# Designing a nanobody against reactive intermediate/imine deaminase

The target was a bacterial reactive intermediate/imine deaminase.

Target sequence: MPEVKPRISNAGWLTSGQIAINPQTGKLEGKTAKEQTQRVLSNIKAILSEIGLTEKNIVKTTVYLTDLSNFREVNEVYGKFFKDHKPARETVEVSNLPLGALVEISAIAVIEDV

Starting nanobody, numbered sequentially along the chain: QVQLQESGGGLVQAGGSLRLSCAASGRTSGIVELGWFRQAPGTEREFVAAIIWKRDKTYYADSVKGRFTISIDKAKNTVYLQMNSLKPEDTAVYYCAALALTGGGRAEEYWGQGTQVTVSS

This is the structural model for those sequences.
């Protein structure tokens, strides 16, 4: 039988950092930071939905950018995604991201007791 | 640390113009973006305009496009918001904001204390 990993009740569910990989092709999608952010957030939402969560369960994000000058474009997409839900956010400029990605986002979500 | 000081707010008749200024001081070498936000009583703070330091690229909220112009004097570390064709719905406290790199690659947001703009009908 496969080993069942314990789930930490009311702790965090941590997504690994997501870059703009299209799950159908397995390749990086989007030429701009804006386009890549759209893919990244869709991927995070899909991962959360597999365990019955939504973006409203996210309590913290870390946004990694290879160029902080792209922040305004990233933040426009980010803001529309979260709307009135406002996770704590940390933004960091980094030298490089996997596959030459412009954006990476990791998230911590709270798993609601049901 | 970045400090932001707004000026230029005031009372103006509809159709009139105002120019807001925001002087940045402190550790300004890390500034990447400067911009303006506004908040009317009972509403959420909303984006107005921004300018990217290195690229001089500008962004505007749809509600102000064609009427407002953001510009920067890099020598004075000062951003301006020229507001033309003002409407009563532009009445708000206008905040200057900066996005800046600090040590370790971390980005921080800095905010001014705001300046009141009141547009009479």
């Amino acid at each position: 039988m496969p080993e069942v990993k314990p789930r930490i009740s009311n702790a965090g569910w941590l997504t690994s950092g997501q870059i703009a990989i299209n799950p159908q092709t397995g390749k990086l999608e989007g030429k701009t930071a804006k386009e890549q952010t759209q893919r990244v957030l869709s991927n995070i939402k899909a991962i959360l939905s597999e365990i019955g969560l939504t973006e409203k369960n996210i309590v913290k994000t870390t946004v990694y950018l290879t160029d902080l000058s792209n922040f305004r474009e990233v933040n426009e997409v980010y803001g529309k995604f979260f709307k009135d839900h406002k996770p704590a956010r940390e933004t960091v400029e980094v030298s490089n991201l996997p596959l030459g990605a412009l954006v990476e986002i990791s998230a911590i979500a709270v798993i609601e007791d049901v | 640390q970045v400090q932001l000081q707004e000026s230029g707010g005031g009372l103006v008749q509809a159709g009139g113009s105002l120019r807001l200024s925001c002087a940045a001081s402190g550790r300004t070498s890390g500034i990447v973006e400067l911009g303006w936000f506004r908040q009317a009583p009972g509403t959420e703070r909303e984006f107005v305009a921004a300018i990217i330091w290195k690229r001089d690229k500008t962004y505007y909220a749809d509600s102000v496009k064609g009427r407002f112009t953001i510009s920067i004097d890099k020598a004075k570390n000062t951003v301006y918001l020229q507001m033309n064709s003002l409407k009563p719905e532009d009445t708000a406290v206008y905040y200057c904001a900066a996005l800046a790199l600090t040590g370790g690659g971390r980005a921080e947001e800095y905010w001014g204390q705001g300046t009141q703009v009141t547009v009479s009908s």

All structures here were modeled, so every effect on binding should be read as a prediction, not a measurement.

## Trial 1: Y59V/R106Y

In the starting design, the initial template, CDR2 residue Y59 lay against target R72 and E73 and hydrogen-bonded to E73. CDR3 residue R106 formed a salt bridge with target E90.

The pair was expected to reduce affinity sharply. No reliable complex emerged, perhaps because valine cannot reach as far as tyrosine and tyrosine lacks arginine's charge.

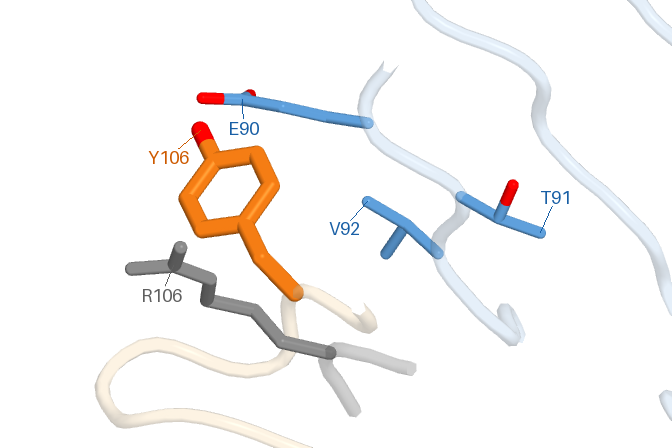
R106Y near target E90, T91 and V92, with the old side chain gray, the new one orange and target residues blue. Throughout, dashed lines are the polar contacts of just the one model drawn; only those that persist from model to model count as bonds in the text.

## Trial 2: V32M/A50Y

V32 in CDR1 rested on target L68 and S69, while A50 in CDR2 only grazed target R72.

Predicted affinity fell steeply, and the binder's placement became uncertain. Both side chains grew, so crowding against the target helix was plausible.

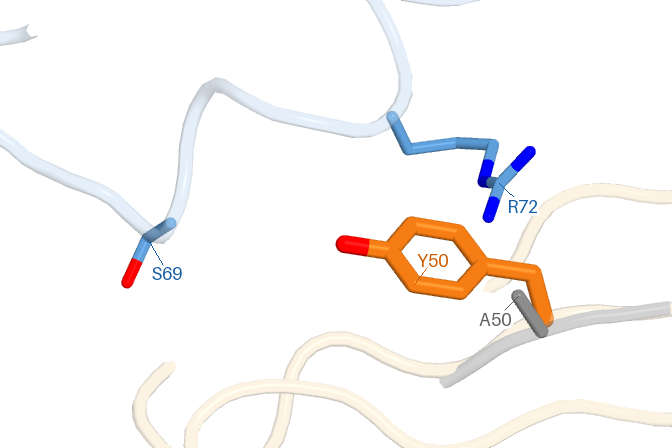
A50Y, overlaid on the earlier pose, near target S69 and R72.

## Trial 3: V32A/I52S/E109L

Besides V32's contacts with target L68 and S69, these substitutions involved CDR2 residue I52, against target S69, and CDR3 residue E109, paired with target R89.

A large reduction in affinity was expected, with no dependable pose. Losing nonpolar bulk or the complementary charge could have been responsible.

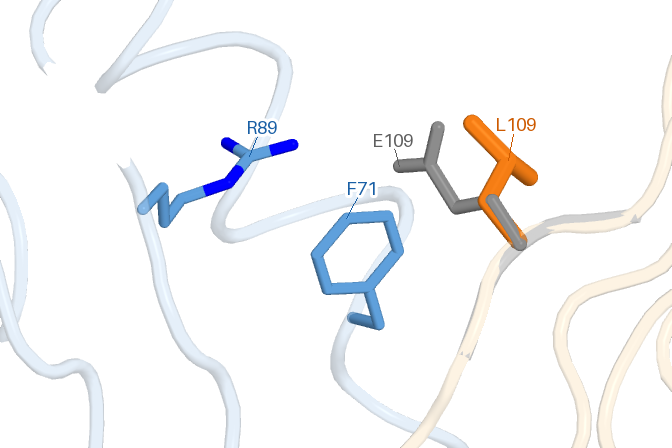
E109L, overlaid on the earlier pose, near target F71 and R89.

## Trial 4: E33R/Y59M/R106H

CDR1 residue E33 lay against target R72 and formed a salt bridge with it. Binder Y59 and R106 engaged target E73 and E90, respectively.

This set was expected to reduce affinity greatly, and docking was unresolved. Arginine at 33 would face another positive charge, while methionine and mostly neutral histidine would probably serve the target's glutamates poorly.

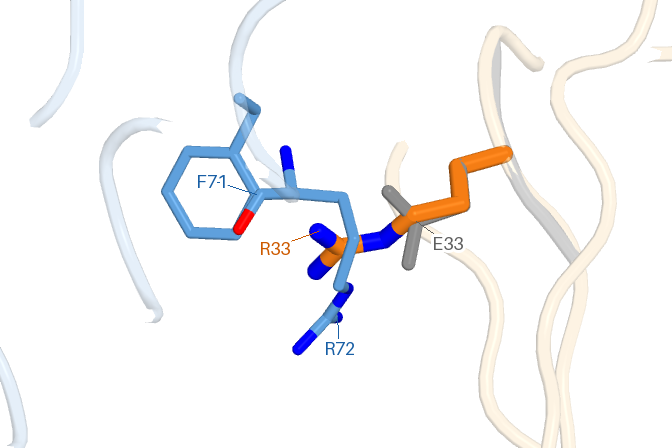
E33R, overlaid on the earlier pose, near target F71 and R72.

## Trial 5: Y59F/G104R

Binder Y59 hydrogen-bonded to target E73, and CDR3 residue G104 lightly brushed target V92.

The modeled result was much lower affinity, without a trustworthy pose. Phenylalanine lacks tyrosine's hydroxyl, but replacing a small, flexible glycine might equally have disturbed CDR3.

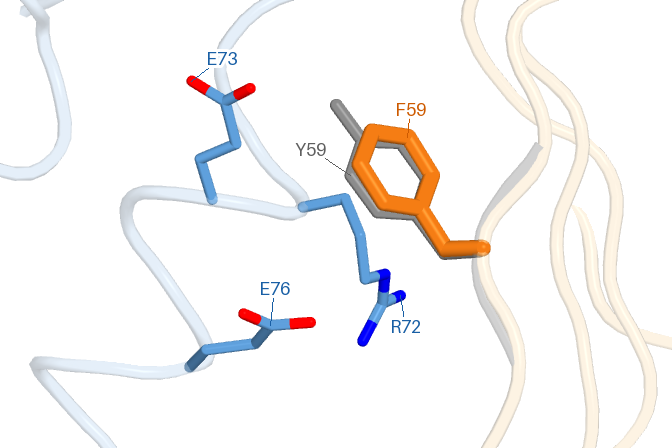
Y59F, overlaid on the earlier pose, near target R72, E73 and E76.

## Trial 6: I52V/L99Y/E109D

Binder I52 touched target S69, CDR3 residue L99 sat against target L68 and F71, and binder E109 paired with target R89.

Together they were expected to reduce affinity severely. The complex was too uncertain to interpret, though a hydroxyl might suit that nonpolar patch poorly, and the shorter aspartate might miss R89.

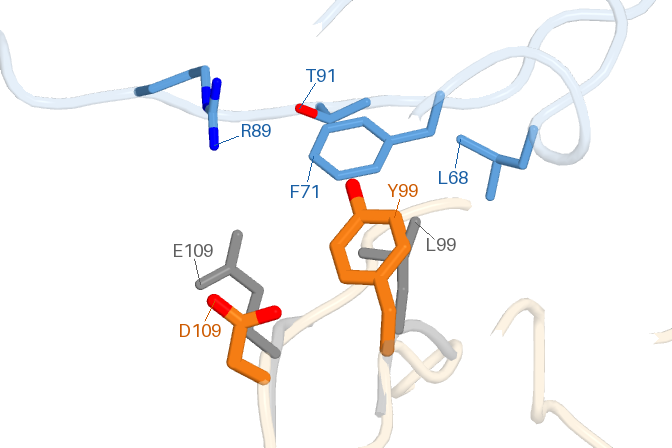
L99Y/E109D near target L68, F71, R89 and T91.

## Trial 7: R55K/L101V

R55 in CDR2 hydrogen-bonded to target N70 and the backbone of target S69. L101 in CDR3 leaned on target L68 and E93.

Affinity was expected to drop, though less drastically than in earlier trials. With no convincing pose, the shorter reach of either replacement remained only a possible cause.

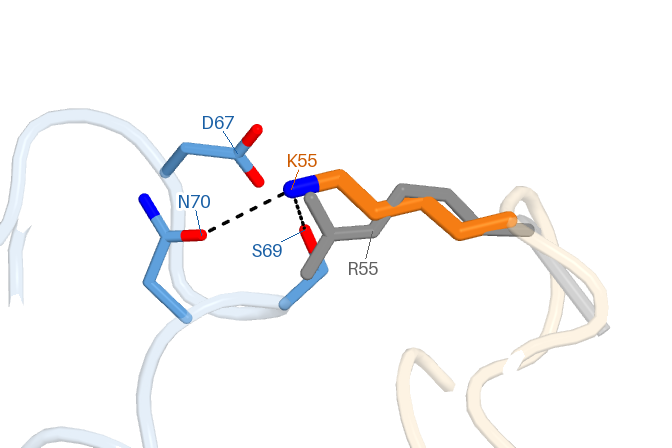
R55K near target D67, S69 and N70.

## Trial 8: I52V/W53R

Binder I52 rested on target S69, whereas its CDR2 neighbor W53 had no persistent target contact.

The pair was expected to enhance affinity, and this variant became the template. V52 still touched S69 and R53 made no lasting contact, so the contacts did not explain the gain. Valine at 52 was evidently tolerable here, which cast suspicion on the other substitutions in trial 6.

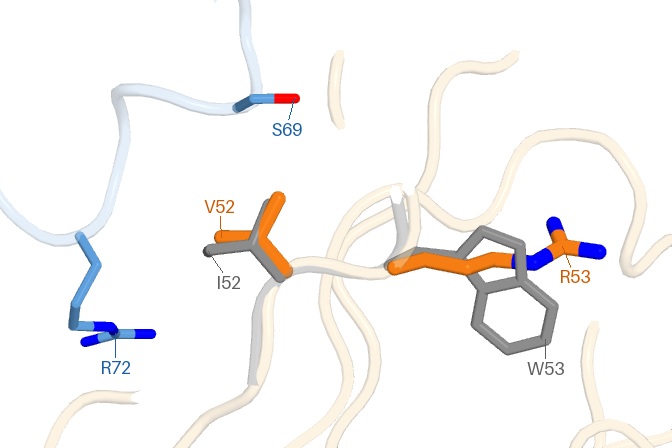
I52V/W53R near target S69 and R72.

## Trial 9: L99F/T102V

Within CDR3, L99 met target L68 and F71, while T102 made no consistent contact.

A steep reduction in affinity was predicted. No credible complex was obtained, leaving the cause unclear.

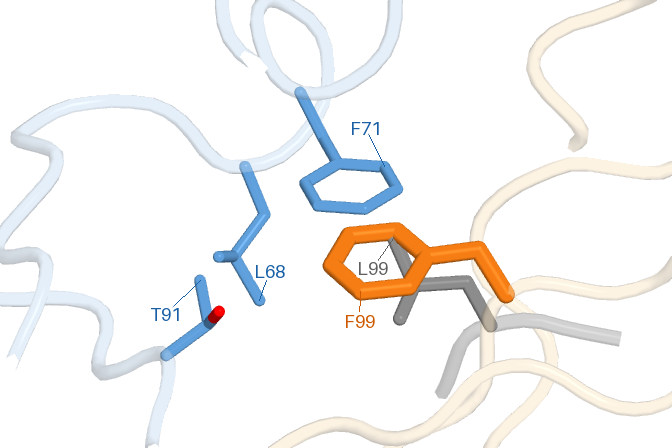
L99F near target L68, F71 and T91.

## Trial 10: E33Y/K54Q/R106T

Binder E33 and R106 formed salt bridges with target R72 and E90. CDR2 residue K54 only skimmed target D67 and S69.

These substitutions were expected to reduce affinity heavily, and the binder found no settled position. Each neutralized a charge near an oppositely charged target residue, a likely cost.

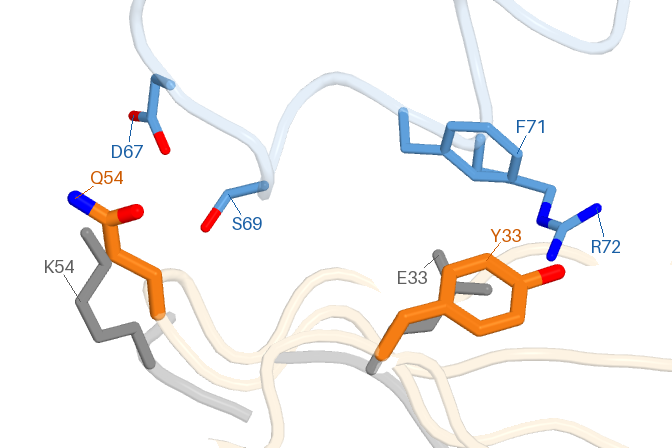
E33Y/K54Q, overlaid on the earlier pose, near target D67, S69, F71 and R72.

## Trial 11: L99F/L101R/T102V

In CDR3, L99 touched target L68 and F71, L101 touched target L68 and E93, and T102 had no stable partner.

Enhanced affinity was expected, making this the new template. F99 kept leucine's contacts and reached target T91. R101 stayed against L68 while forming a salt bridge with E93, and V102 remained uninvolved. Binder E109 gained packing against target F71, while binder V32 and A107 lost theirs against target S69 and T91, respectively.

Only L101R separated this variant from trial 9, so it accounted for the reversal in this background. Arginine probably suited the site because its hydrocarbon stem could cover L68 while its charged tip met E93.

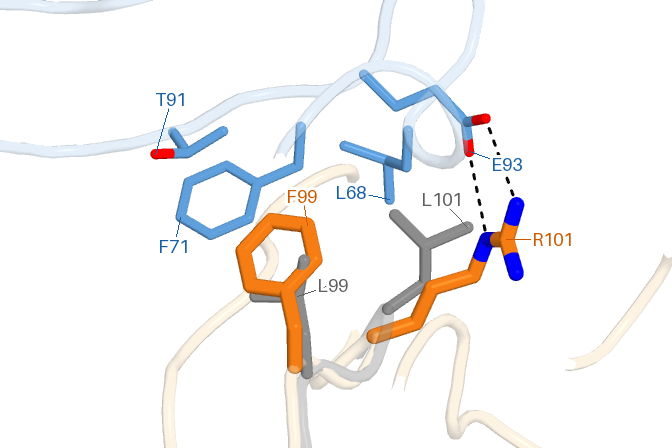
L99F/L101R near target L68, F71, T91 and E93.

## Trial 12: R55D/R101Y

By now binder R55 only brushed target S69 and N70. Binder R101 lay on target L68 and paired with target E93.

The combination was expected to reduce affinity. Y101 touched both partners but offered E93 a hydrogen bond instead of a salt bridge, and D55 made no steady contact. Binder K54 gained a salt bridge with target D67, while framework E44 approached the like-charged target D84. Losing the charge at 101 was a plausible, unisolated cause.

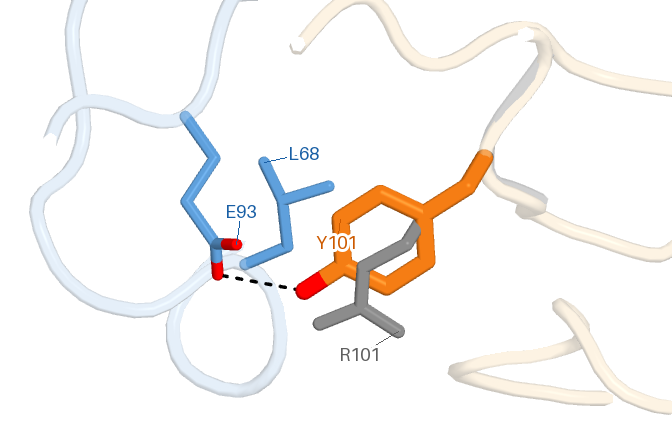
R101Y near target L68 and E93.

## Trial 13: V52T/R55D/E108R

Binder V52 rested on target S69, binder R55 grazed target S69 and N70, and CDR3 residue E108 had no regular contact.

Affinity was expected to stay about the same, so the template was retained. T52 barely reached S69, and neither D55 nor R108 engaged the target steadily. Binder V32 regained S69, while binder E44 neared target D84. Small gains and losses may have canceled.

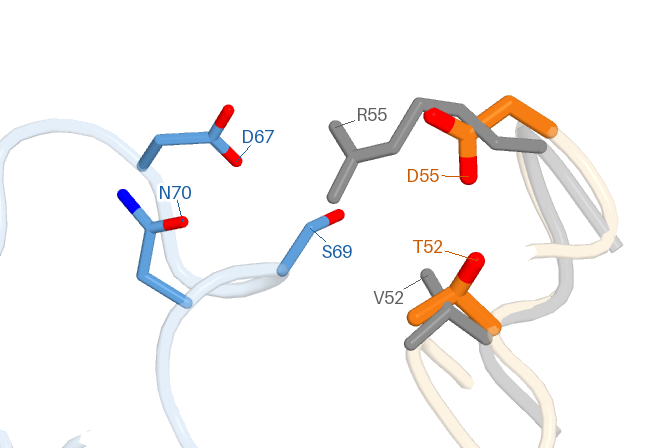
V52T/R55D near target D67, S69 and N70.

## Trial 14: F99Y/R101M

Binder F99 covered target L68, F71 and T91, while binder R101 contacted target L68 and E93.

Predicted affinity dropped sharply, with no reliable pose. Methionine could not form the E93 salt bridge, and tyrosine might have buried a hydroxyl unfavorably.

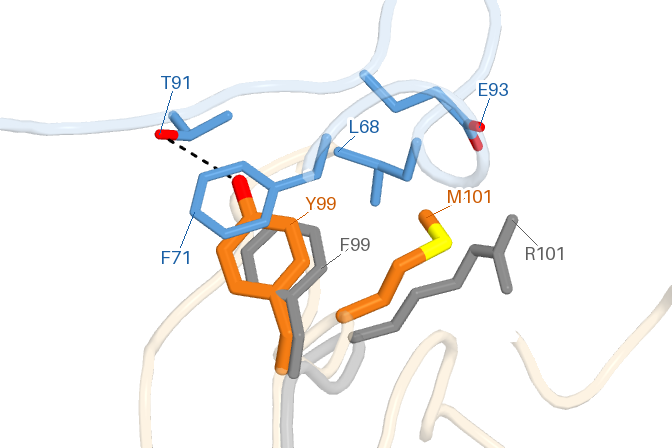
F99Y/R101M near target L68, F71, T91 and E93.

## Trial 15: R55N/E108R

Binder R55 made only glancing contact with target S69 and N70, and binder E108 had no steady partner.

This pair was expected to enhance affinity and was carried forward as the template. Neither new side chain held a target contact, but binder K54 formed a salt bridge with target D67. Removing a neighboring positive charge may have helped K54, although that bridge also appeared in trial 12, so it could not guarantee a gain.

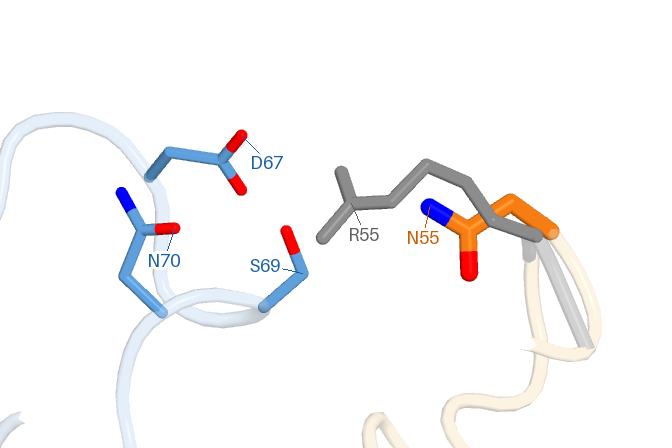
R55N near target D67, S69 and N70.

## Trial 16: E33Y/K57Y/F99M

Binder E33 paired with target R72, CDR2 residue K57 paired with target E73, and binder F99 lay across target L68, F71 and T91.

A large reduction in affinity was expected, and the pose was uncertain. Lost charge pairing along the helix or the missing aromatic ring could have contributed.

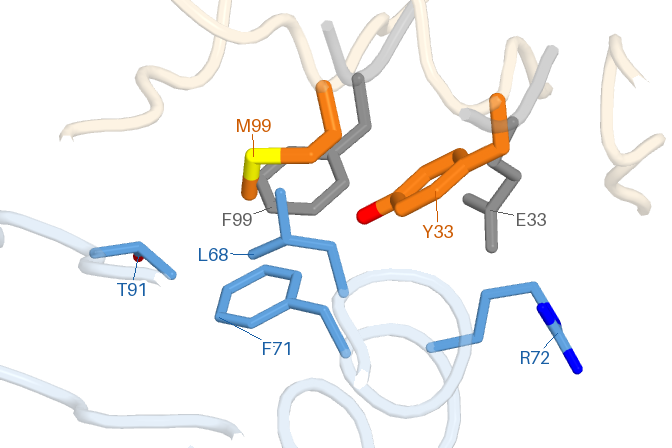
F99M/E33Y near target L68, F71, R72 and T91.

## The best design and the target's preferences

The best design came from trial 15 and carried I52V/W53R/R55N/L99F/L101R/T102V/E108R. Its interface was modeled with confidence, and its predicted affinity was far above that of the start.

Final sequence: QVQLQESGGGLVQAGGSLRLSCAASGRTSGIVELGWFRQAPGTEREFVAAIVRKNDKTYYADSVKGRFTISIDKAKNTVYLQMNSLKPEDTAVYYCAAFARVGGGRAREYWGQGTQVTVSS

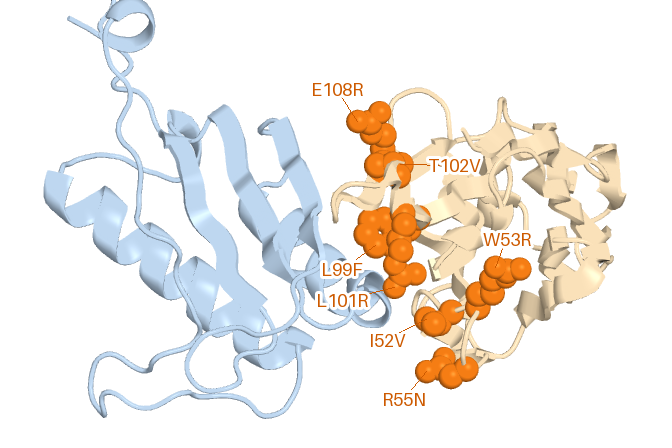
The whole final complex, target pale blue and binder pale orange, with side chains that differ from the start as orange spheres.

Along the target helix, the predictions favored compact nonpolar binder residues at 32 and 52 against L68 and S69, framework F47 against R72, and Y59 against R72 and E73. Binder E33, K54 and K57 complemented target R72, D67 and E73, respectively.

Along the target strand, they favored binder R101, R106 and E109 opposite E93, E90 and R89, with the backbones of binder G105 and A107 hydrogen-bonded to those of target E93 and T91. R101 had the most direct support, and phenylalanine at 99 was favored only in its company. Framework E44 had mixed surroundings, pairing with target K86 but lying near target D84.

The predictions argued against removing or reversing the charges at binder 33, 101, 106 and 109, replacing Y59, placing tyrosine at 99, or adding bulk at 50 and 104. These substitutions were all tested in combinations, so each individual warning remained tentative.